# Recognizing a loop-rich site on a Bacillaceae general stress protein

A surface that mixes aromatic rings, small nonpolar groups and charges poses a double problem: a partner must cover the greasy parts without stranding the polar ones away from water. The target here, a general stress protein from Bacillaceae, presents such a surface to a 92-residue minibinder.

Target sequence: MKQIHSIEEFNSILEEKSPAFLLKHSTTCPVSQAAYEEYESFTSSNSSVPAYFLTVQDARPVSNHVAEEYHIKHESPQAILFLNKDVVWHASHWKITEDSLAKAVSENS

Starting binder sequence: GKEEIKKLLVELIRLAKEAKVNEEVKLTARLEEFNNEKLTFSAMRRKPSRILAHIIGEDGDPLAGAAAEIDENGEVDLSMRIDGEIYTVTVQ

Predicted complex (target, then binder):
């Protein structure tokens, strides 16, 4: 999975990839680290959906842009599935698991 | 204050020790030092001996987080940095 740093990178992903995952990650929080590990484990074993992440500490403008553009309350950790430039699923905190990510793909692809 | 936060952390860890693995436990509080913002203290035991905990503010970002182990005697020592100050609690 690949880290993004700018709104331009985010927009390019949505133009070029469908579906695609984005994770908002807080690097100093063990709960966010646990979600990051679930996300990494799932996406490394299920490479059919391109996976990206940002850290809120590095890329708050991107994080805010996603919340504003897609009308999703910002949370971190937060995982979001995009399909055809639209949000079709999101989950936050303890709800980010390999199982929930797998369900998101199966139900929305 | 500090003592209220410590009491909340102690109670949170007690709940997590009694919960099933992967079962979330929550406490909510409003504290003067956070302008009476609603804070969610949440924890989960991810493995028999490992507890993860965090405090989430209304803005959706974690204010603090920590990981701790339950030792062979059932004791948990948790340290969490909250607003620049380190809180350490020991839970039997």
């Amino acid at each position: 999975m690949k880290q993004i740093h700018s709104i331009e990178e985010f927009n390019s992903i949505l133009e070029e990839k469908s579906p695609a995952f984005l994770l908002k990650h807080s690097t100093t929080c063990p709960v966010s680290q646990a979600a990051y590990e679930e996300y990494e484990s799932f996406t490394s074993s299920n490479s059919s959906v391109p996976a990206y992440f940002l850290t809120v500490q590095d890329a708050r403008p991107v994080s805010n842009h996603v919340a504003e553009e897609y009308h999703i309350k910002h949370e971190s950790p937060q995982a979001i599935l995009f399909l055809n430039k639209d949000v079709v699923w999101h989950a936050s905190h303890w709800k980010i698991t390999e199982d929930s990510l797998a369900k998101a793909v199966s139900e929305n692809s | 204050g500090k003592e209220e936060i410590k009491k909340l952390l102690v109670e949170l860890i007690r709940l997590a020790k009694e919960a099933k693995v992967n079962e979330e436990v929550k406490l909510t509080a409003r504290l003067e030092e956070f302008n009476n913002e609603k804070l969610t203290f949440s924890a989960m035991r991810r493995k028999p001996s490992r507890i993860l905990a965090h405090i989430i503010g209304e803005d959706g970002d974690p204010l603090a987080g920590a990981a701790a182990e339950i030792d062979e005697n059932g004791e948990v020592d948790l340290s969490m940095r909250i607003d620049g100050e380190i809180y350490t609690v020991t839970v039997q």

Target loops supply S26, T28, C29, H74, E75, S76, H93 and W94, while helices add P30, V31 and R60. The binder meets them with strands and loops. Nothing here is measured in a laboratory: the structures are predicted, and every effect is judged by a computed score. Each candidate is compared with the parent sequence, the best design so far, and its substitutions carry forward only if it does better.

## Candidate 1: A67S

A67S is predicted to be harmless but brings no gain, so the parent sequence stands. On binder strand 4, alanine only grazes target P30, whereas serine rests against it. The closer contact may count for little because a proline ring offers a hydroxyl no polar partner.

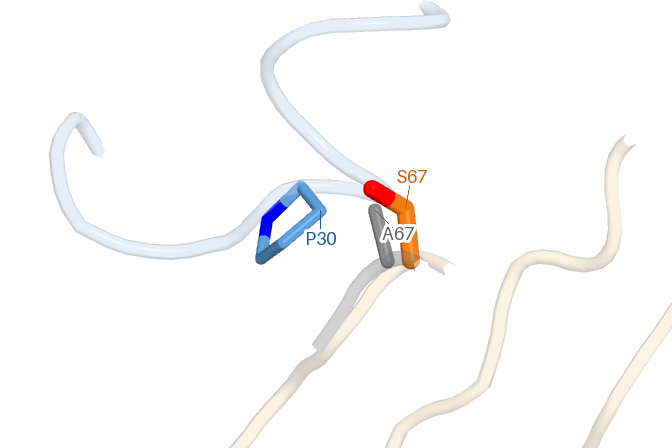
A67S beside target P30, with the old side chain gray, the new one orange and the target blue. Here and below, any dashes link polar atoms that lie close in one sampled model; the description keeps to bonds found in a majority of the models.

## Candidate 2: L52I

With L52I, computed binding goes down. The leucine on strand 3 lies against target W94, but the isoleucine variant cannot be placed reliably on the target. Since the two side chains are isomers, shape probably matters here as well as hydrophobicity.

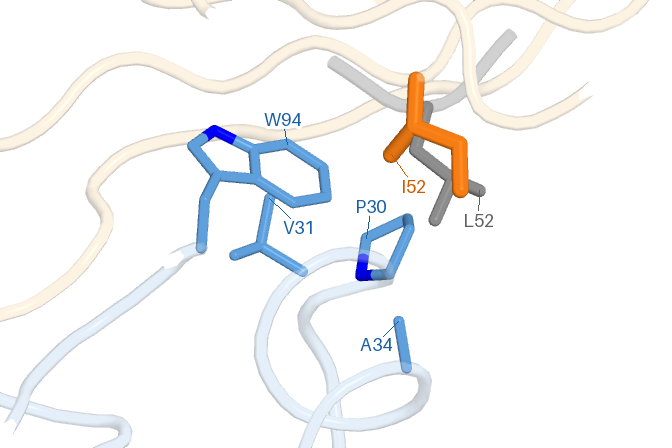
L52I with target P30, V31, A34 and W94.

## Candidate 3: P62W

P62W underperforms in silico. The loop proline fits against target S26 and C29, and with tryptophan the binding geometry becomes uncertain. Either the added bulk or the loss of proline's backbone restraint could be responsible.

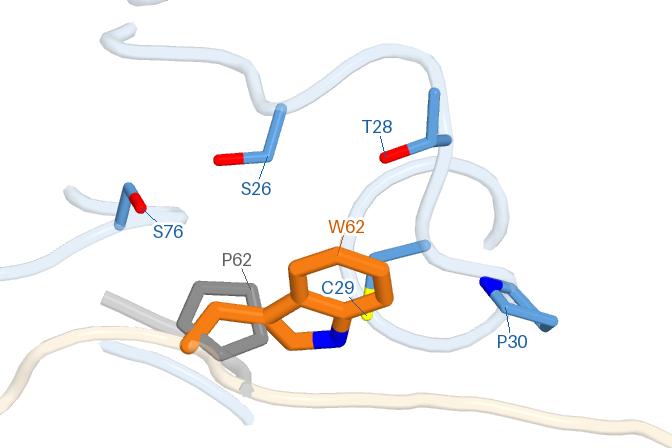
P62W laid onto the parent's pose, with target S26, T28, C29, P30 and S76.

## Candidate 4: A43E

A43E is predicted to be harmful. The alanine on strand 2 makes only glancing contact with target W94, yet glutamate leaves no dependable model of the complex. A longer, charged group may disturb this strand, where binder S42 and M44 both engage that tryptophan.

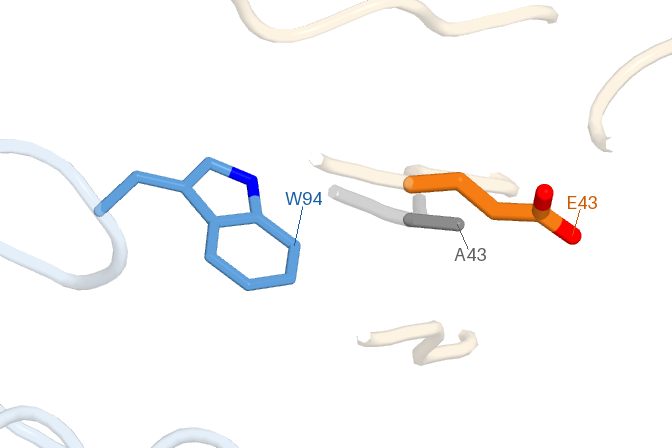
A43E near target W94.

## Candidate 5: A53Y and P62I

The pair A53Y and P62I is inferior by the score. In the parent, A53 on strand 3 brushes target V31, and P62 meets target S26 and C29. The variant has no well-defined docking arrangement. A second setback on replacing proline suggests that the loop needs it, although the tyrosine may share the blame.

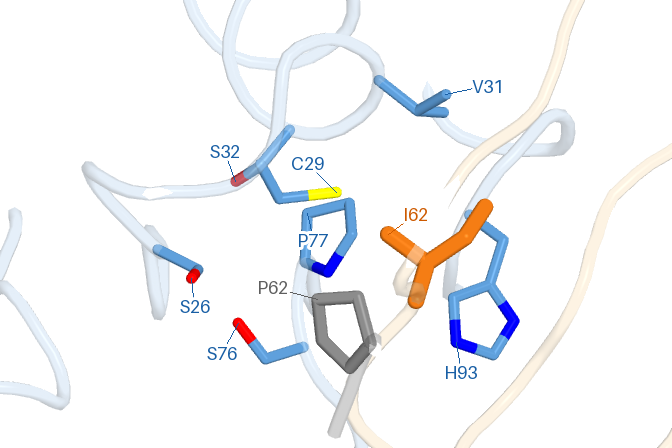
P62I with nearby target residues, including S26, C29 and S76.

## Candidate 6: Q92R

Q92R leaves computed binding about level and is not retained. Neither glutamine nor arginine at the binder's C terminus keeps contact with the target, so the added charge has no evident partner there.

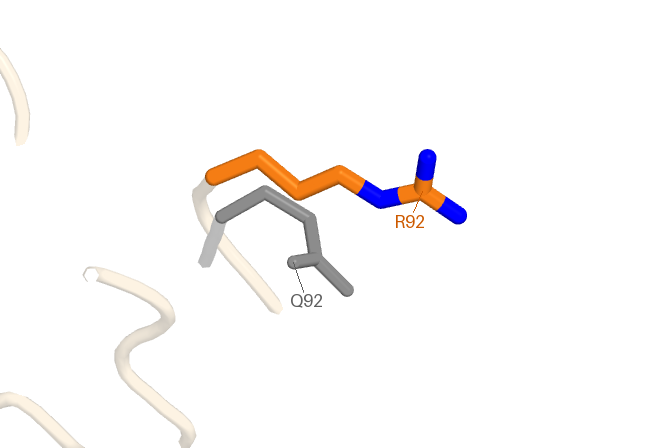
Q92R, with no target residue close enough to draw.

## Candidate 7: T40V

T40V is predicted to be helpful and enters the parent sequence. This strand 2 position has no lasting target contact before or after, so contacts do not explain the gain. Exchanging a hydroxyl for a methyl preserves the branching that suits strands and might steady the binder's own sheet.

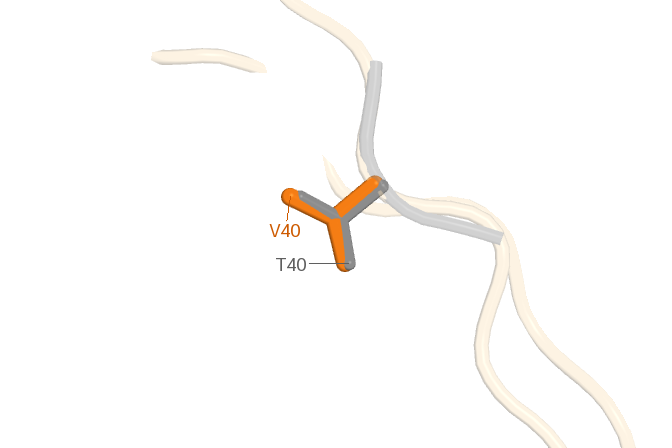
T40V, with no target residue in drawing range.

## Candidate 8: S42K and D59Q

Computed binding goes down sharply with S42K and D59Q. Binder S42, on strand 2, hydrogen-bonds to target W94, while loop residue D59 skims target H74. The variant cannot be positioned with confidence. Replacing a short hydrogen-bonding group with a long cation is a plausible cause, but the substitutions are not tested separately.

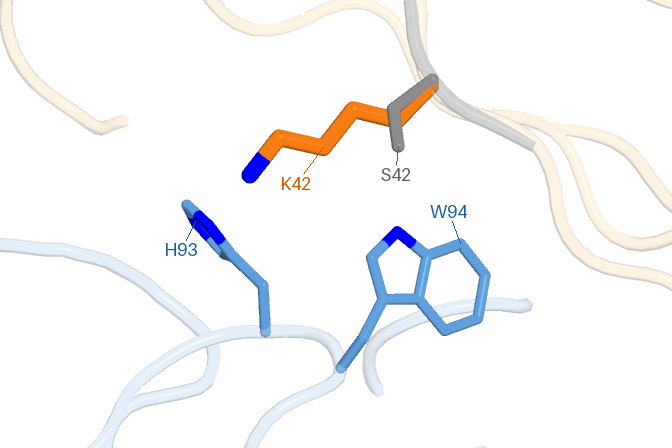
S42K laid onto the parent's pose, with target H93 and W94.

## Candidate 9: F34Y and G65Y

Together, F34Y and G65Y outperform the parent sequence in silico, and both are kept. Binder loop position 34 makes no steady target contact either way. On strand 4, G65 scarcely reaches target C29 and P30, whereas tyrosine covers both, lies against target T28 and forms hydrogen bonds with it, including to its backbone.

In exchange, binder D61 loses its hydrogen bond to target S76, and binder P62 its packing against target S26. The new contacts may outweigh these losses, though the gain belongs to the pair.

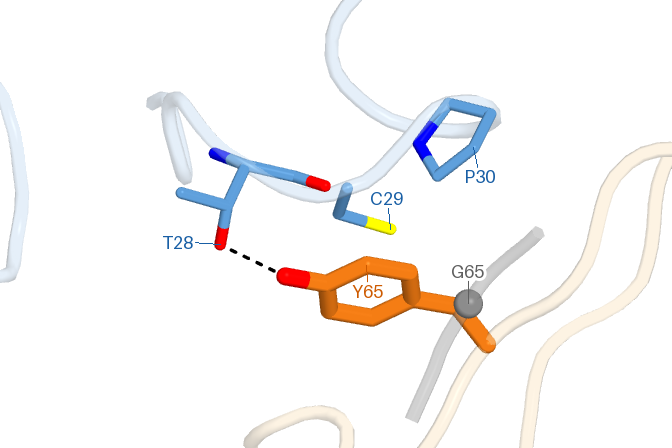
G65Y with target T28, C29 and P30.

## Candidate 10: D71N

D71N is neutral by the score, and aspartate stays. Neither acid nor amide engages the target from this part of strand 4, so the charge appears dispensable.

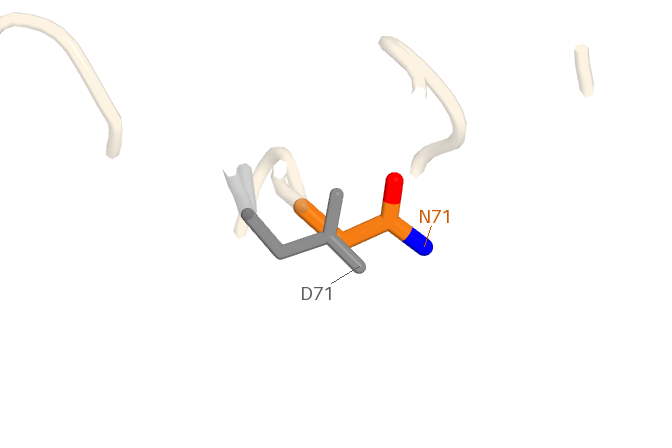
D71N, with no target residue near enough to show.

## Candidate 11: A53W and D59S

Combining A53W with D59S is predicted to be harmful. Binder A53 lightly touches target V31 and W94, and the much larger tryptophan keeps only the touch on V31. Serine at 59, like aspartate, just reaches target H74. Binder R46 also stops packing against target W94. The added bulk buys no interface and may strain the binder's sheet.

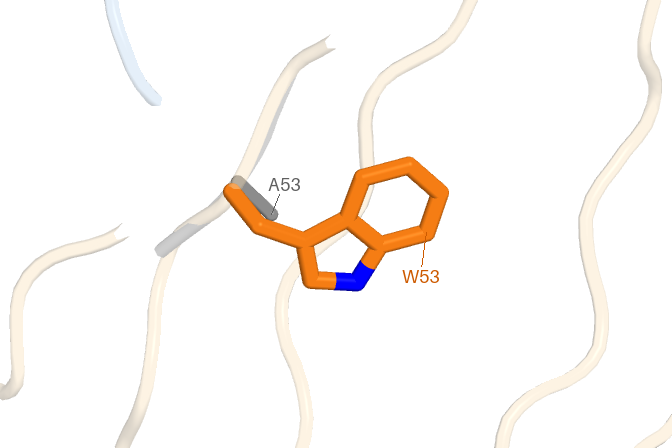
A53W, with no target residue close enough to appear.

## Candidate 12: S42F

S42F is far inferior by the score. Phenylalanine cannot reproduce serine's hydrogen bond to target W94, and no trustworthy arrangement of the complex emerges. This single substitution supports what the lysine variant suggests: the position probably needs small size, a hydroxyl, or both.

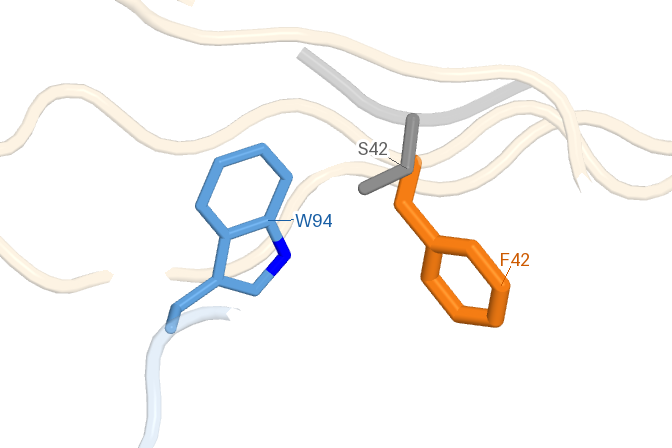
S42F beside target W94.

## Candidate 13: L78I

Computed binding goes up with L78I, which joins the parent sequence. Neither isomer on strand 5 holds a target contact. Better packing within the binder is conceivable, but the interface offers no explanation.

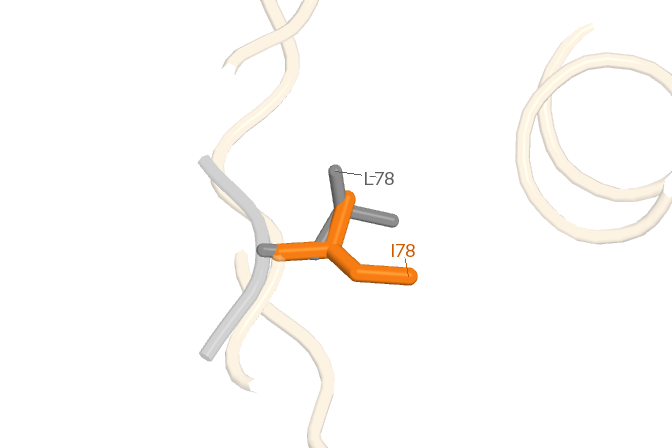
L78I, with no target residue within drawing distance.

## Candidate 14: H54Q

H54Q underperforms in silico. The histidine on strand 3 nestles against target V31 and H93. Glutamine keeps the V31 contact but trades packing against H93 for a hydrogen bond. A flat ring seems to serve better here than a flexible amide, whose hydrogen bond must repay the cost of shedding water.

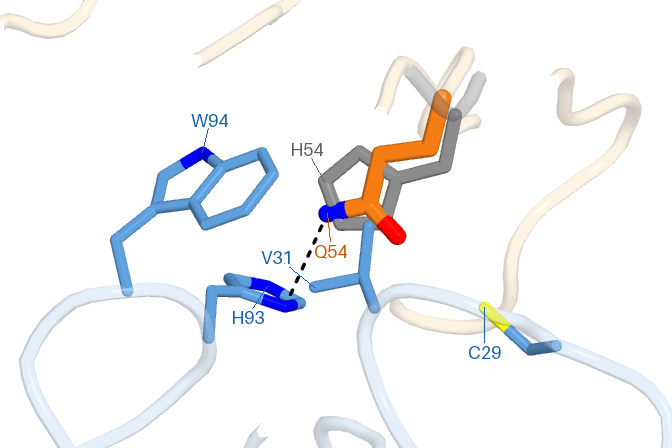
H54Q with target C29, V31, H93 and W94.

## Candidate 15: R14K, K47S and I86T

The combination of R14K, K47S and I86T is superior by the score and carries forward. The positions lie on helix 1, strand 2 and strand 6, respectively, and none has a persistent target contact in either form. Binder R46 loses its packing against target W94, as in candidate 11 but with the opposite outcome. The contacts leave this gain unexplained.

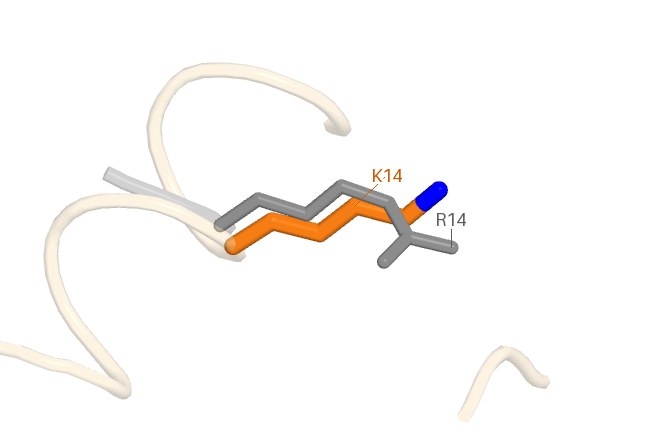
R14K, with no target residue near enough to draw.

## Candidate 16: E24W

E24W is predicted to be very harmful. Both glutamate and tryptophan lie against target W94 from this binder loop. Elsewhere, binder L52 loses contact with target V31 and binder Y65 loses a hydrogen bond to target T28, while binder D61 regains its bond to target S76. Such scattered changes suggest that the large ring shifts how the whole binder sits.

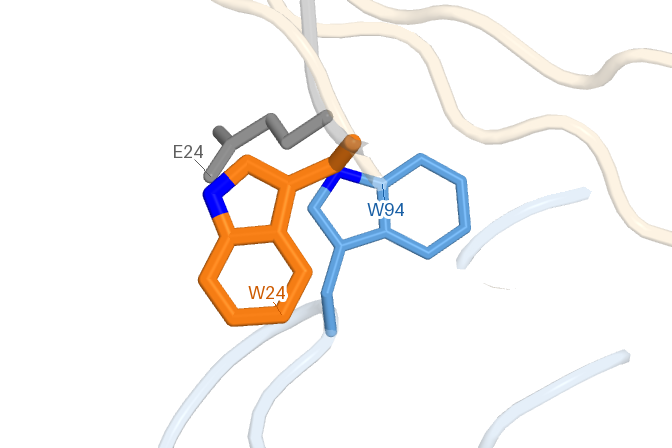
E24W beside target W94.

## Candidate 17: K26E, H54M and I56E

With K26E, H54M and I56E, computed binding goes down. Binder position 26, on strand 1, stays out of steady contact, and methionine at 54 preserves packing against target V31 and H93. On strand 3, I56 rests on target H93. Glutamate keeps that contact and adds a hydrogen bond, but also presses against target E75.

Repulsion between the acids is a reasonable suspect, as is loss of the histidine ring. Restored contacts from binder D61 to target S76 and binder P62 to target S26 do not compensate.

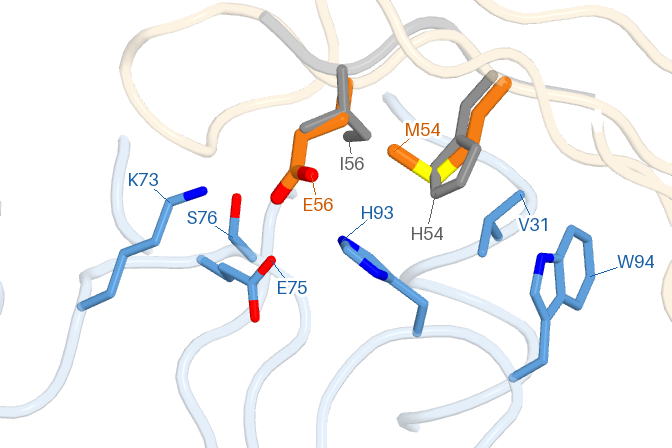
H54M and I56E with target residues including V31, E75 and H93.

## Candidate 18: R46K and Y65G

R46K with Y65G outperforms the parent sequence in silico, and both are adopted. On strand 2, R46 by now only brushes target A34, E38 and W94, and lysine retains just the light touch on W94. Restoring glycine at 65 gives up tyrosine's hydrogen bonds and packing, leaving a faint contact with target P30.

Meanwhile, binder P62 regains target S26, and binder R81 on strand 5 settles against target T28. Removing the ring may let these residues approach, but neither substitution can be credited alone.

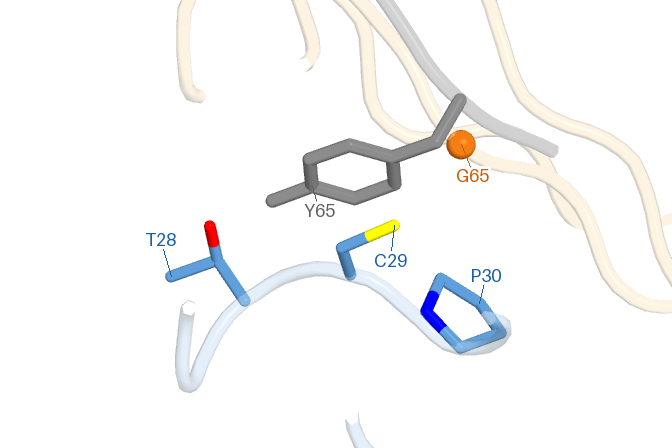
Y65G with target T28, C29 and P30.

## The resulting design

Candidate 18 is the best overall, far superior to the start by the score and with a confidently predicted interface. It carries R14K, F34Y, T40V, R46K, K47S, L78I and I86T, with position 65 back at glycine.

Final binder sequence: GKEEIKKLLVELIKLAKEAKVNEEVKLTARLEEYNNEKLVFSAMRKSPSRILAHIIGEDGDPLAGAAAEIDENGEVDISMRIDGETYTVTVQ

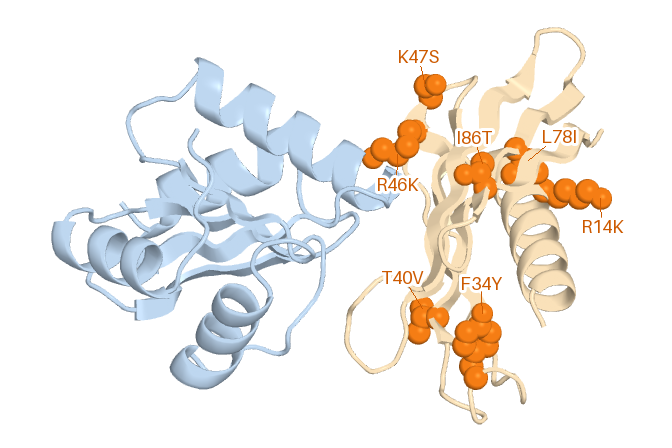
The final complex, with the target pale blue, the binder pale orange and side chains that differ from the start as orange spheres.

## What this target wants from a binder

The predictions favor surrounding target W94 with nonaromatic side chains: a small hydrogen-bonding serine at binder position 42, with E24, M44 and L52 providing packing. For target V31 and H93, they favor a histidine ring at 54, with nonpolar I56 also resting on H93.

A binder loop carries much of the polar recognition. G60 pairs backbone to backbone with target S76, D61 forms a salt bridge with target R60 and a hydrogen bond with target H74, and compact P62 fits against target S26 and C29. Binder A67 and R81 cover target P30 and T28, respectively, and serine is tolerated at 67.

The predictions disfavor large residues at binder positions 42 and 62, tryptophan at 24, glutamate at 43, isoleucine at 52 and glutamine at 54. Aromatics at 53 and an acid at 56 are also suspect, though tested only in combinations. Every lasting substitution lies at the margin of the interface or outside it, so the favored course is to preserve the central contacts and refine the scaffold that presents them.